# Nanobody variants against a thiol:disulfide interchange protein

The target, a thiol:disulfide interchange protein from Comamonadaceae: MNLRRRLLLATCTWGATATMVHAQTRRDDVAGRFKKIEGFDFDKLPLQDAITLVHGNGKRRIAVFSDPRCGHCQRVDKDLKAIGNVTVHVFLYPVLGEESVAKVRNILCSARPAMNWEQWIEKGIDPGAPAGRCDASALQRNAALGKRYDVSGTPTLIFGDGTRVPGAIRAAWIEQLLDAADRPQPTS

The starting nanobody: EVQLVESGGGLVQPGGSLRLSCAASGFTVDGYSLSWVRQAPGKGLEWIGRIFVLGITFYNPSLESLVTISRDNSKNTLYLQMNSLRAEDTATYYCARTDQYSGLDPIDALDYWGQGTTVTVSS

In silico complex, binder last:
């Protein structure tokens, strides 16, 4: 909305025979852009309430709060799969509207929630209404979990070290944060 | 047609309280995520907070002690309660609806906006 201001500086560095104009290079430090959750312990997350997807060797880990109607959540899902070597814990977090709530309930109540989530978020294949009643109480627990971790929008990414990213970021930044959060391997 | 109409702005003394209303039409306030945003004169947009379809609320940390977002489903109205108002709270206040979240800035995802209501905090 208000994008009329920009600053352009050219810094010249000169050698004996060359003219070189350096555009100002913005240096973004990924580690400095995002806050960590205080006192965070990834192992205390209620992982039984998440859909767990293992890509590649699964050694890196991330929690993702995701709404089934969120287009940026679809992009993050695709990027995490392409990055690979990551275990993704998806806390379904239907906050965009009543259609999201219904979709999450249908996925959680399906015979194969992880498969139906992937088919929906990757391909738009609707799982349909479940055949009977089910326990979708994870939906309410995920809402409470999101409040606890200040998940004010989707997607929200929480890395193993507690780094919290509110929104979709470039795949390269996701991978850097995965590596930074990865625990050192013991030599045993 | 989706419409959002803010009201309740006006002149208030420092330390005072004010409740803003946002009347929604074309959708139900409990069926969508809704936000309050403000713009002080000569400043950029500042996100105040959000209420999700399941009723949980989130606030800008710098404002969290001063504001409360609520809704009344029977009147199809969103509210912003503001307390302990200061001169820097002088702004035009907007309610807005999002159908999607688009990134790191909570304002970028807001698809439908009201016209705003002006609050002036002055002695």

The site is mostly loops, including target residues Arg69 to His72, Tyr93 to Glu98, Asp150 to Thr154 and Pro166 to Ile169, beside a helix carrying Ala143 and Lys147. The nanobody's CDR2 lies against that helix and the surface around Val95 and Ser152, while CDR3 reaches Arg69, Leu96 and Pro166. Residues are numbered sequentially along each chain, not by an antibody scheme.

All structures and binding outcomes here are computed predictions, not measurements. Each design adds mutations to the baseline, the best design so far, and is compared with it.

1. Y101L, in CDR3, leaves predicted affinity about the same. The binder's Tyr101 rests on target Leu96 and Gly153, and leucine keeps both contacts while also reaching Val95. An aliphatic side chain seems an adequate substitute on this nonpolar patch, but the starting design remains the baseline.

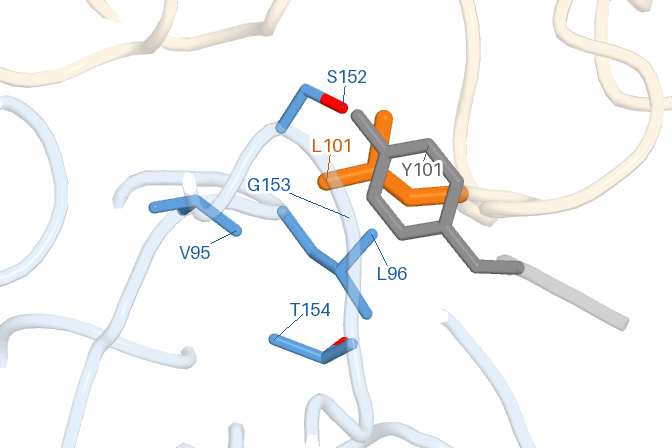
Y101L, with the old side chain in gray, the new one in orange, and target Val95, Leu96 and Ser152 to Thr154 in blue. Each close-up shows one of several predicted models, with close polar atoms joined by dashes; the discussion ignores those that don't recur across predictions.

2. F58S with D99I comes out far behind in the prediction. In the baseline, Phe58 of CDR2 lies against target Lys147, Asp150, Val151 and Ser152, while Asp99 of CDR3 only grazes Leu96. The mutant cannot be placed reliably on the target. Losing the broad aromatic surface is a plausible cause, though the two mutations are not separated.

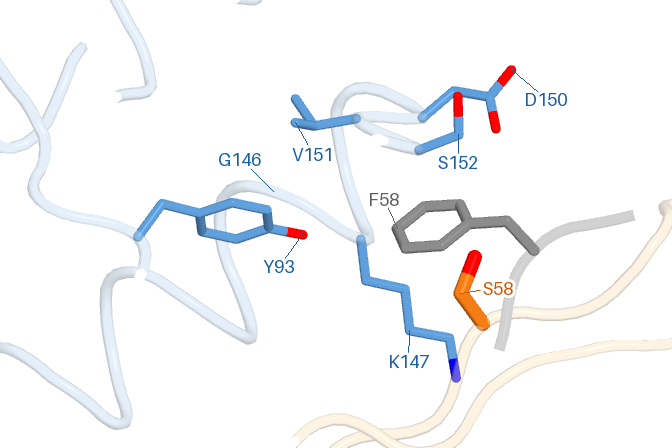
F58S beside target Lys147, Asp150, Val151 and Ser152.

3. Together, T57Y and F58G are expected to reduce affinity sharply. The binder's Thr57 hydrogen-bonds through its backbone to target Lys147, next to the surface that Phe58 covers. No dependable binding arrangement emerges after the change. This design and the previous one both remove the Phe58 ring, which suggests it matters, although the bulky new tyrosine could also contribute.

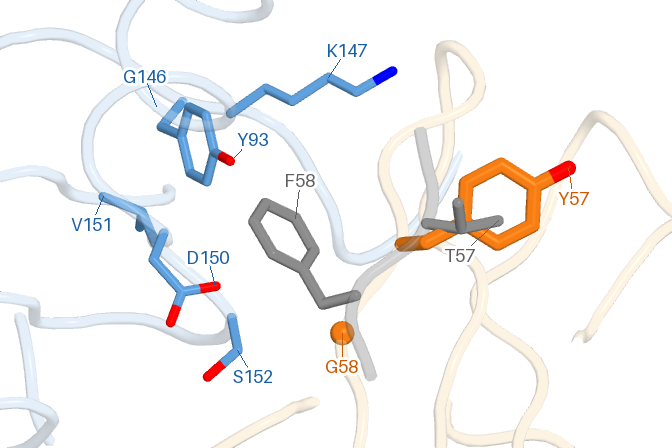
T57Y and F58G near target Tyr93, Lys147 and Asp150 to Ser152.

4. With Q100S, the prediction is essentially unchanged, and the baseline stays. Gln100 in CDR3 hydrogen-bonds to the backbone of target Arg69 and Gly71, whereas the shorter serine merely brushes Leu96. Those bonds apparently add little, perhaps because water can satisfy the same polar groups.

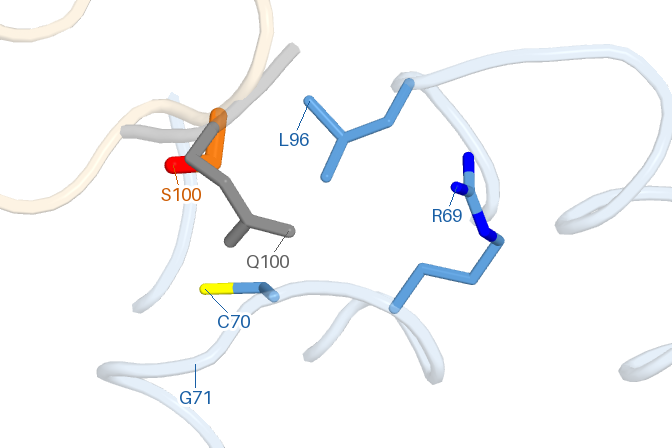
Q100S with target Arg69, Cys70, Gly71 and Leu96.

5. T28Y plus Q100I falls behind in the prediction. Beforehand, Thr28 of CDR1 makes only glancing contact with target Glu98, and Gln100 bonds to the backbone at Arg69 and Gly71. Afterward, the nanobody's placement is uncertain. Since serine is tolerated at position 100, lost hydrogen bonds seem an insufficient explanation. The branched isoleucine, the larger tyrosine or both may fit poorly.

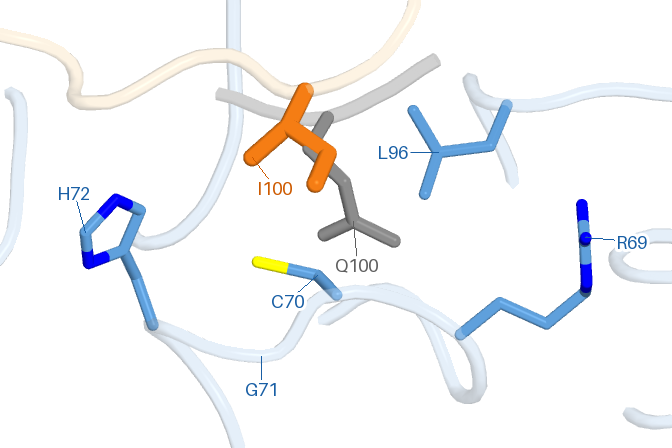
Q100I alongside target Arg69 to His72 and Leu96.

6. Combining Y101L with L104F is expected to enhance affinity, and both enter the baseline. The binder's Leu101 contacts target Val95, Leu96, Gly153 and Thr154. Its Phe104 keeps the old leucine's contacts with Pro166, Gly167 and Ile169, adds target Phe34, and forms a backbone-to-backbone hydrogen bond with Pro166. Binder Asp30 also no longer sits near the like-charged target Glu98. Because Y101L alone is neutral, the gain probably comes from the larger ring at 104 covering more of this hydrophobic patch.

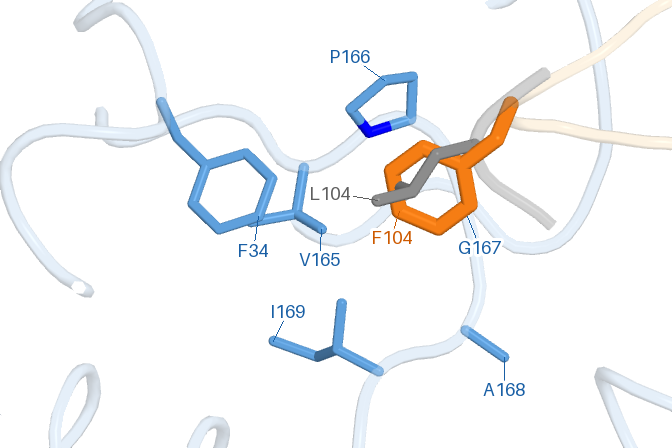
L104F against target Phe34 and Val165 to Ile169.

7. S33I, in CDR1, comes out behind the new baseline in the prediction. Ser33 hydrogen-bonds to the backbone of target Val95, and isoleucine trades that bond for nonpolar contact with Val95 and Leu96. Binder Asp99 gains a salt bridge to target Arg69, but binder Val53 loses contact with Val95 and Asp30 again approaches Glu98. The extra bulk may shift how the neighboring loops sit.

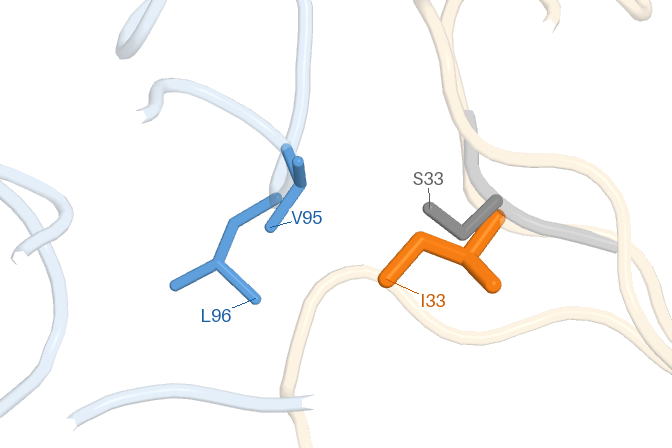
S33I near target Val95 and Leu96, with the old binder superimposed on the new pose.

8. F104P is expected to reduce affinity. Phe104 engages target Phe34, Pro166, Gly167 and Ile169, while proline makes no consistent contact, and the Asp30 charge returns to the vicinity of target Glu98. Proline lacks both the aromatic surface and the backbone NH needed to bond to Pro166, so either loss could underlie the result.

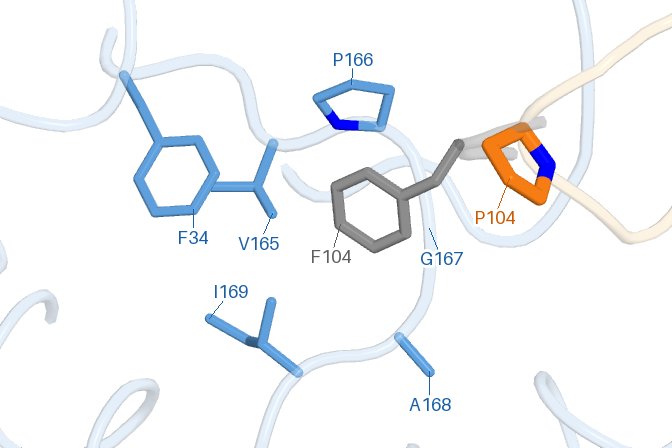
F104P with target Phe34, Pro166, Gly167 and Ile169.

9. The pair F104G and I107F lands far behind in the prediction. Of the phenylalanine's contacts, glycine retains only a light touch on target Pro166, and binder Asp30 is again close to target Glu98. Binder position 107 has no lasting contact as either residue. Uncovering the hydrophobic patch probably hurts, as with proline, but I107F may account for part of the drop.

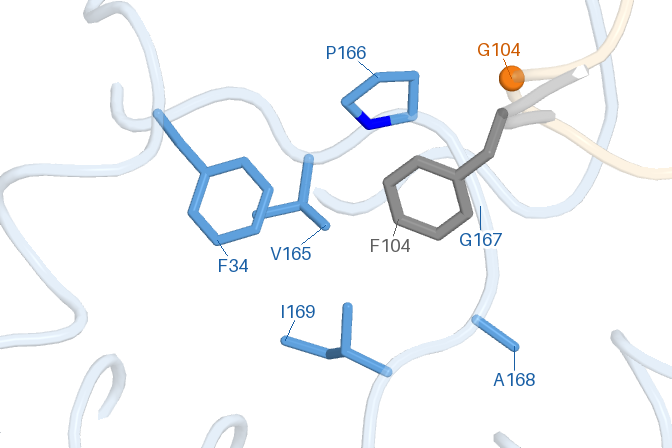
F104G beside target Phe34 and Val165 to Ile169.

10. A109G comes out ahead in the prediction and is carried forward. Neither alanine nor glycine at this CDR3 position makes a stable contact with the target, so the contacts do not explain the gain. Glycine allows more backbone conformations and might help the loop settle, but that is conjecture.

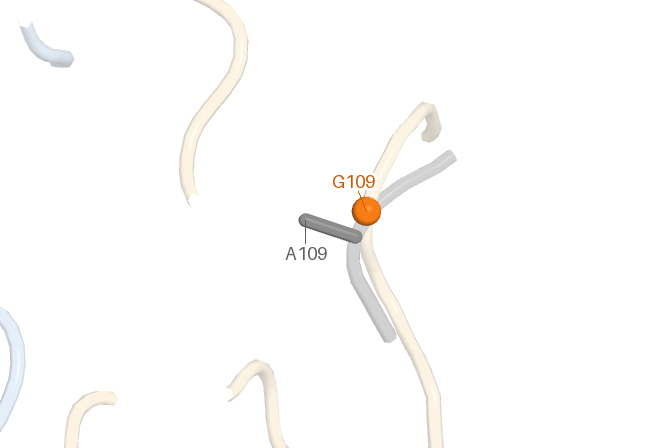
A109G, with no target residue near enough to be drawn.

11. R50P and L54V together finish level with the baseline in the prediction and are not kept. Proline gives up the hydrogen bond from binder Arg50 to the backbone of target Ser152. Binder Leu54 sits against the target's Val101 and Leu139, whereas the shorter valine only skims them, along with Pro94 and Ala143. Meanwhile, binder Leu101 leaves Leu96 and gains a backbone hydrogen bond with Thr154, which may offset the losses.

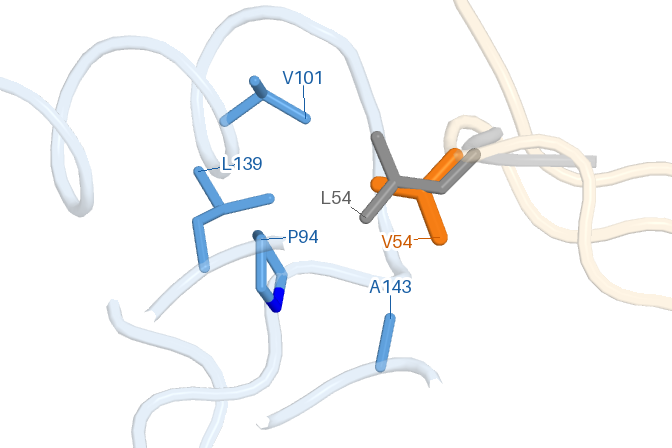
L54V among target Pro94, Val101, Leu139 and Ala143.

12. L101F is expected to enhance affinity, and it joins the baseline. Going in, the binder's Leu101 contacts target Leu96 and Gly153. Phenylalanine covers these plus Val95 and Thr154, and binder Ile56 shifts its contact from target Lys147 to Tyr93. Since tyrosine and leucine rank alike at 101, size alone is an unlikely explanation. A ring without a polar hydroxyl may suit this patch best, although tyrosine is assessed in a different background.

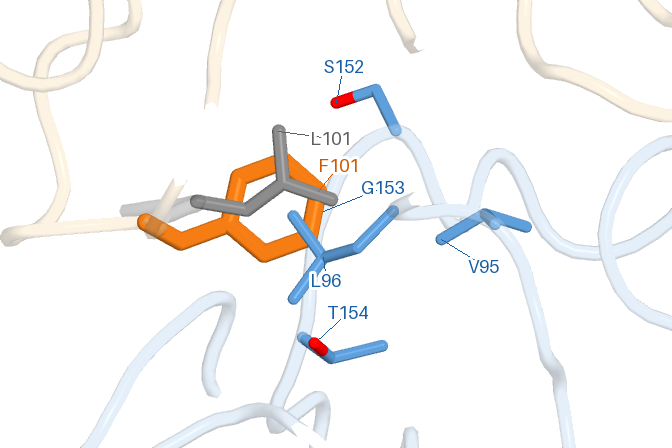
L101F against target Val95, Leu96 and Ser152 to Thr154.

13. S33Y puts the design far behind in the prediction. In this baseline, Ser33 only lightly touches target Val95 and Leu96. Tyrosine presses against both, reaches Gly153 and hydrogen-bonds to Thr154, including its backbone. Yet binder Ile56 loses target Tyr93, and binder Phe104 loses Val165. As with isoleucine, a larger residue here seems to gain local contacts at the expense of the fit elsewhere.

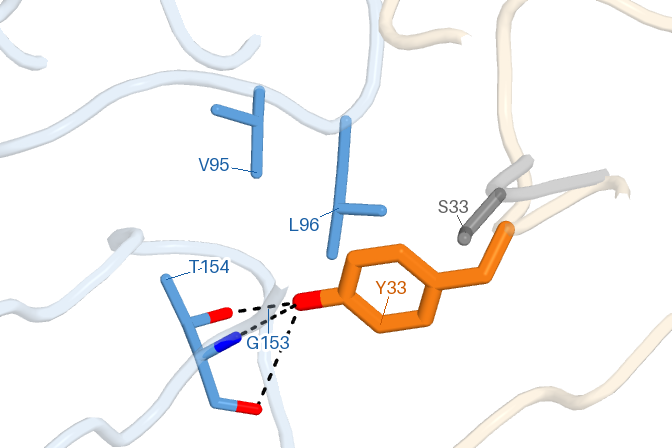
S33Y with target Val95, Leu96, Gly153 and Thr154, the old binder overlaid on the new pose.

14. For F52N, the expected reduction in affinity is large. Phe52 of CDR2 nestles against target Tyr93, Val95 and Ser152, bridging two loops. With the smaller, polar asparagine, the prediction finds no convincing way to seat the nanobody. As this is a single mutation, it points directly to the ring as a likely anchor.

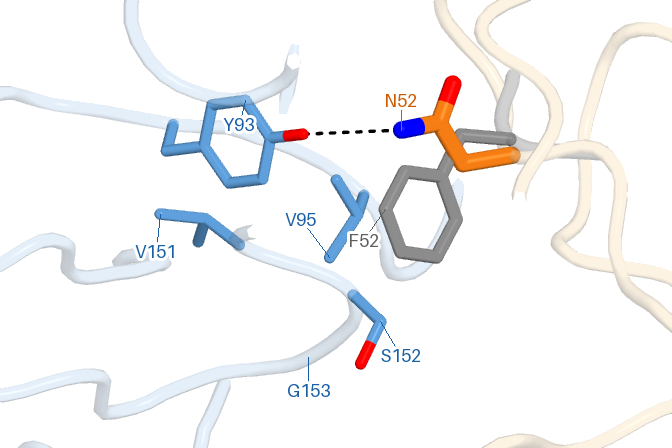
F52N beside target Tyr93, Val95 and Val151 to Gly153.

15. D99T makes no clear difference to predicted affinity, so the baseline holds. Both aspartate and threonine sit at the fringe of target Leu96. New hydrogen bonds appear from the backbones of binder Ser33 and Ser102 to target Leu96 and His72, respectively, without evident benefit. The negative charge at binder position 99 appears dispensable.

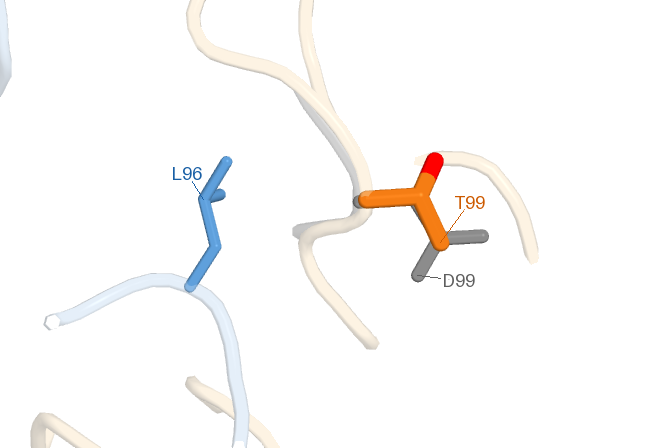
D99T next to target Leu96.

16. Y32Q, in CDR1, ties with the baseline in the prediction and is not adopted. Tyrosine and glutamine each make only marginal contact with target Leu96 and Gly97, and binder Ser33 gains a backbone hydrogen bond with Leu96. This ring seems to contribute little to the interface, which would explain why a polar replacement is tolerated.

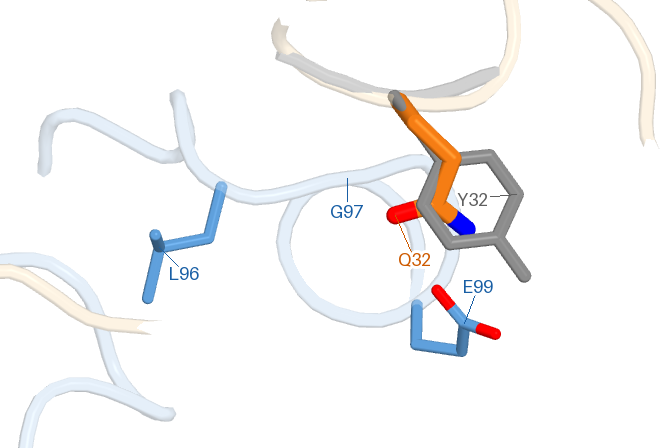
Y32Q near target Leu96, Gly97 and Glu99, with the old binder aligned to the new pose.

The best design overall is design 12, which differs from the start by Y101F, L104F and A109G. It comes out far ahead of the starting nanobody in the prediction, with a confidently modelled interface.

Its sequence: EVQLVESGGGLVQPGGSLRLSCAASGFTVDGYSLSWVRQAPGKGLEWIGRIFVLGITFYNPSLESLVTISRDNSKNTLYLQMNSLRAEDTATYYCARTDQFSGFDPIDGLDYWGQGTTVTVSS

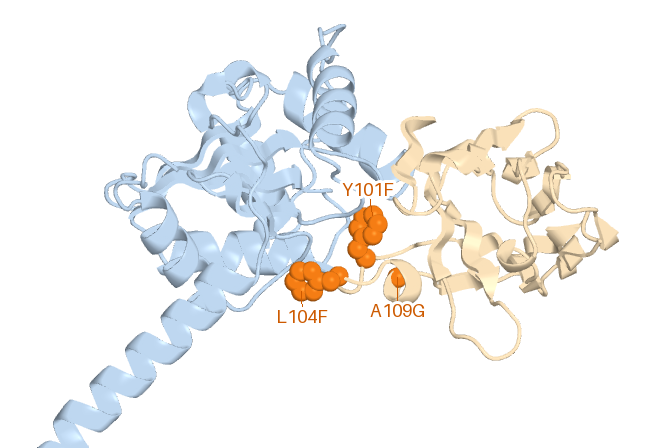
The final complex, with the target in pale blue, the binder in pale orange and the side chains that differ from the start as orange spheres.

For this target, the predictions favor aromatic rings laid across the loops of the site. In CDR2, Phe52 spans target Tyr93, Val95 and Ser152, and Phe58 covers Lys147 and Asp150 to Ser152, though the evidence for Phe58 comes only from paired mutations. In CDR3, phenylalanine is preferred at 101, against target Val95, Leu96, Gly153 and Thr154, and at 104, against Phe34 and Val165 to Ile169. Small residues are favored at two other binder positions, serine at 33 and glycine at 109.

Polar side-chain contacts look more negotiable, since designs lacking the hydrogen bonds of binder Arg50 or Gln100 hold level, and positions 32 and 99 each accept a polar substitute. The predictions argue against replacing the anchoring rings with small residues or proline, and against adding bulk at position 33, even when that bulk makes new contacts.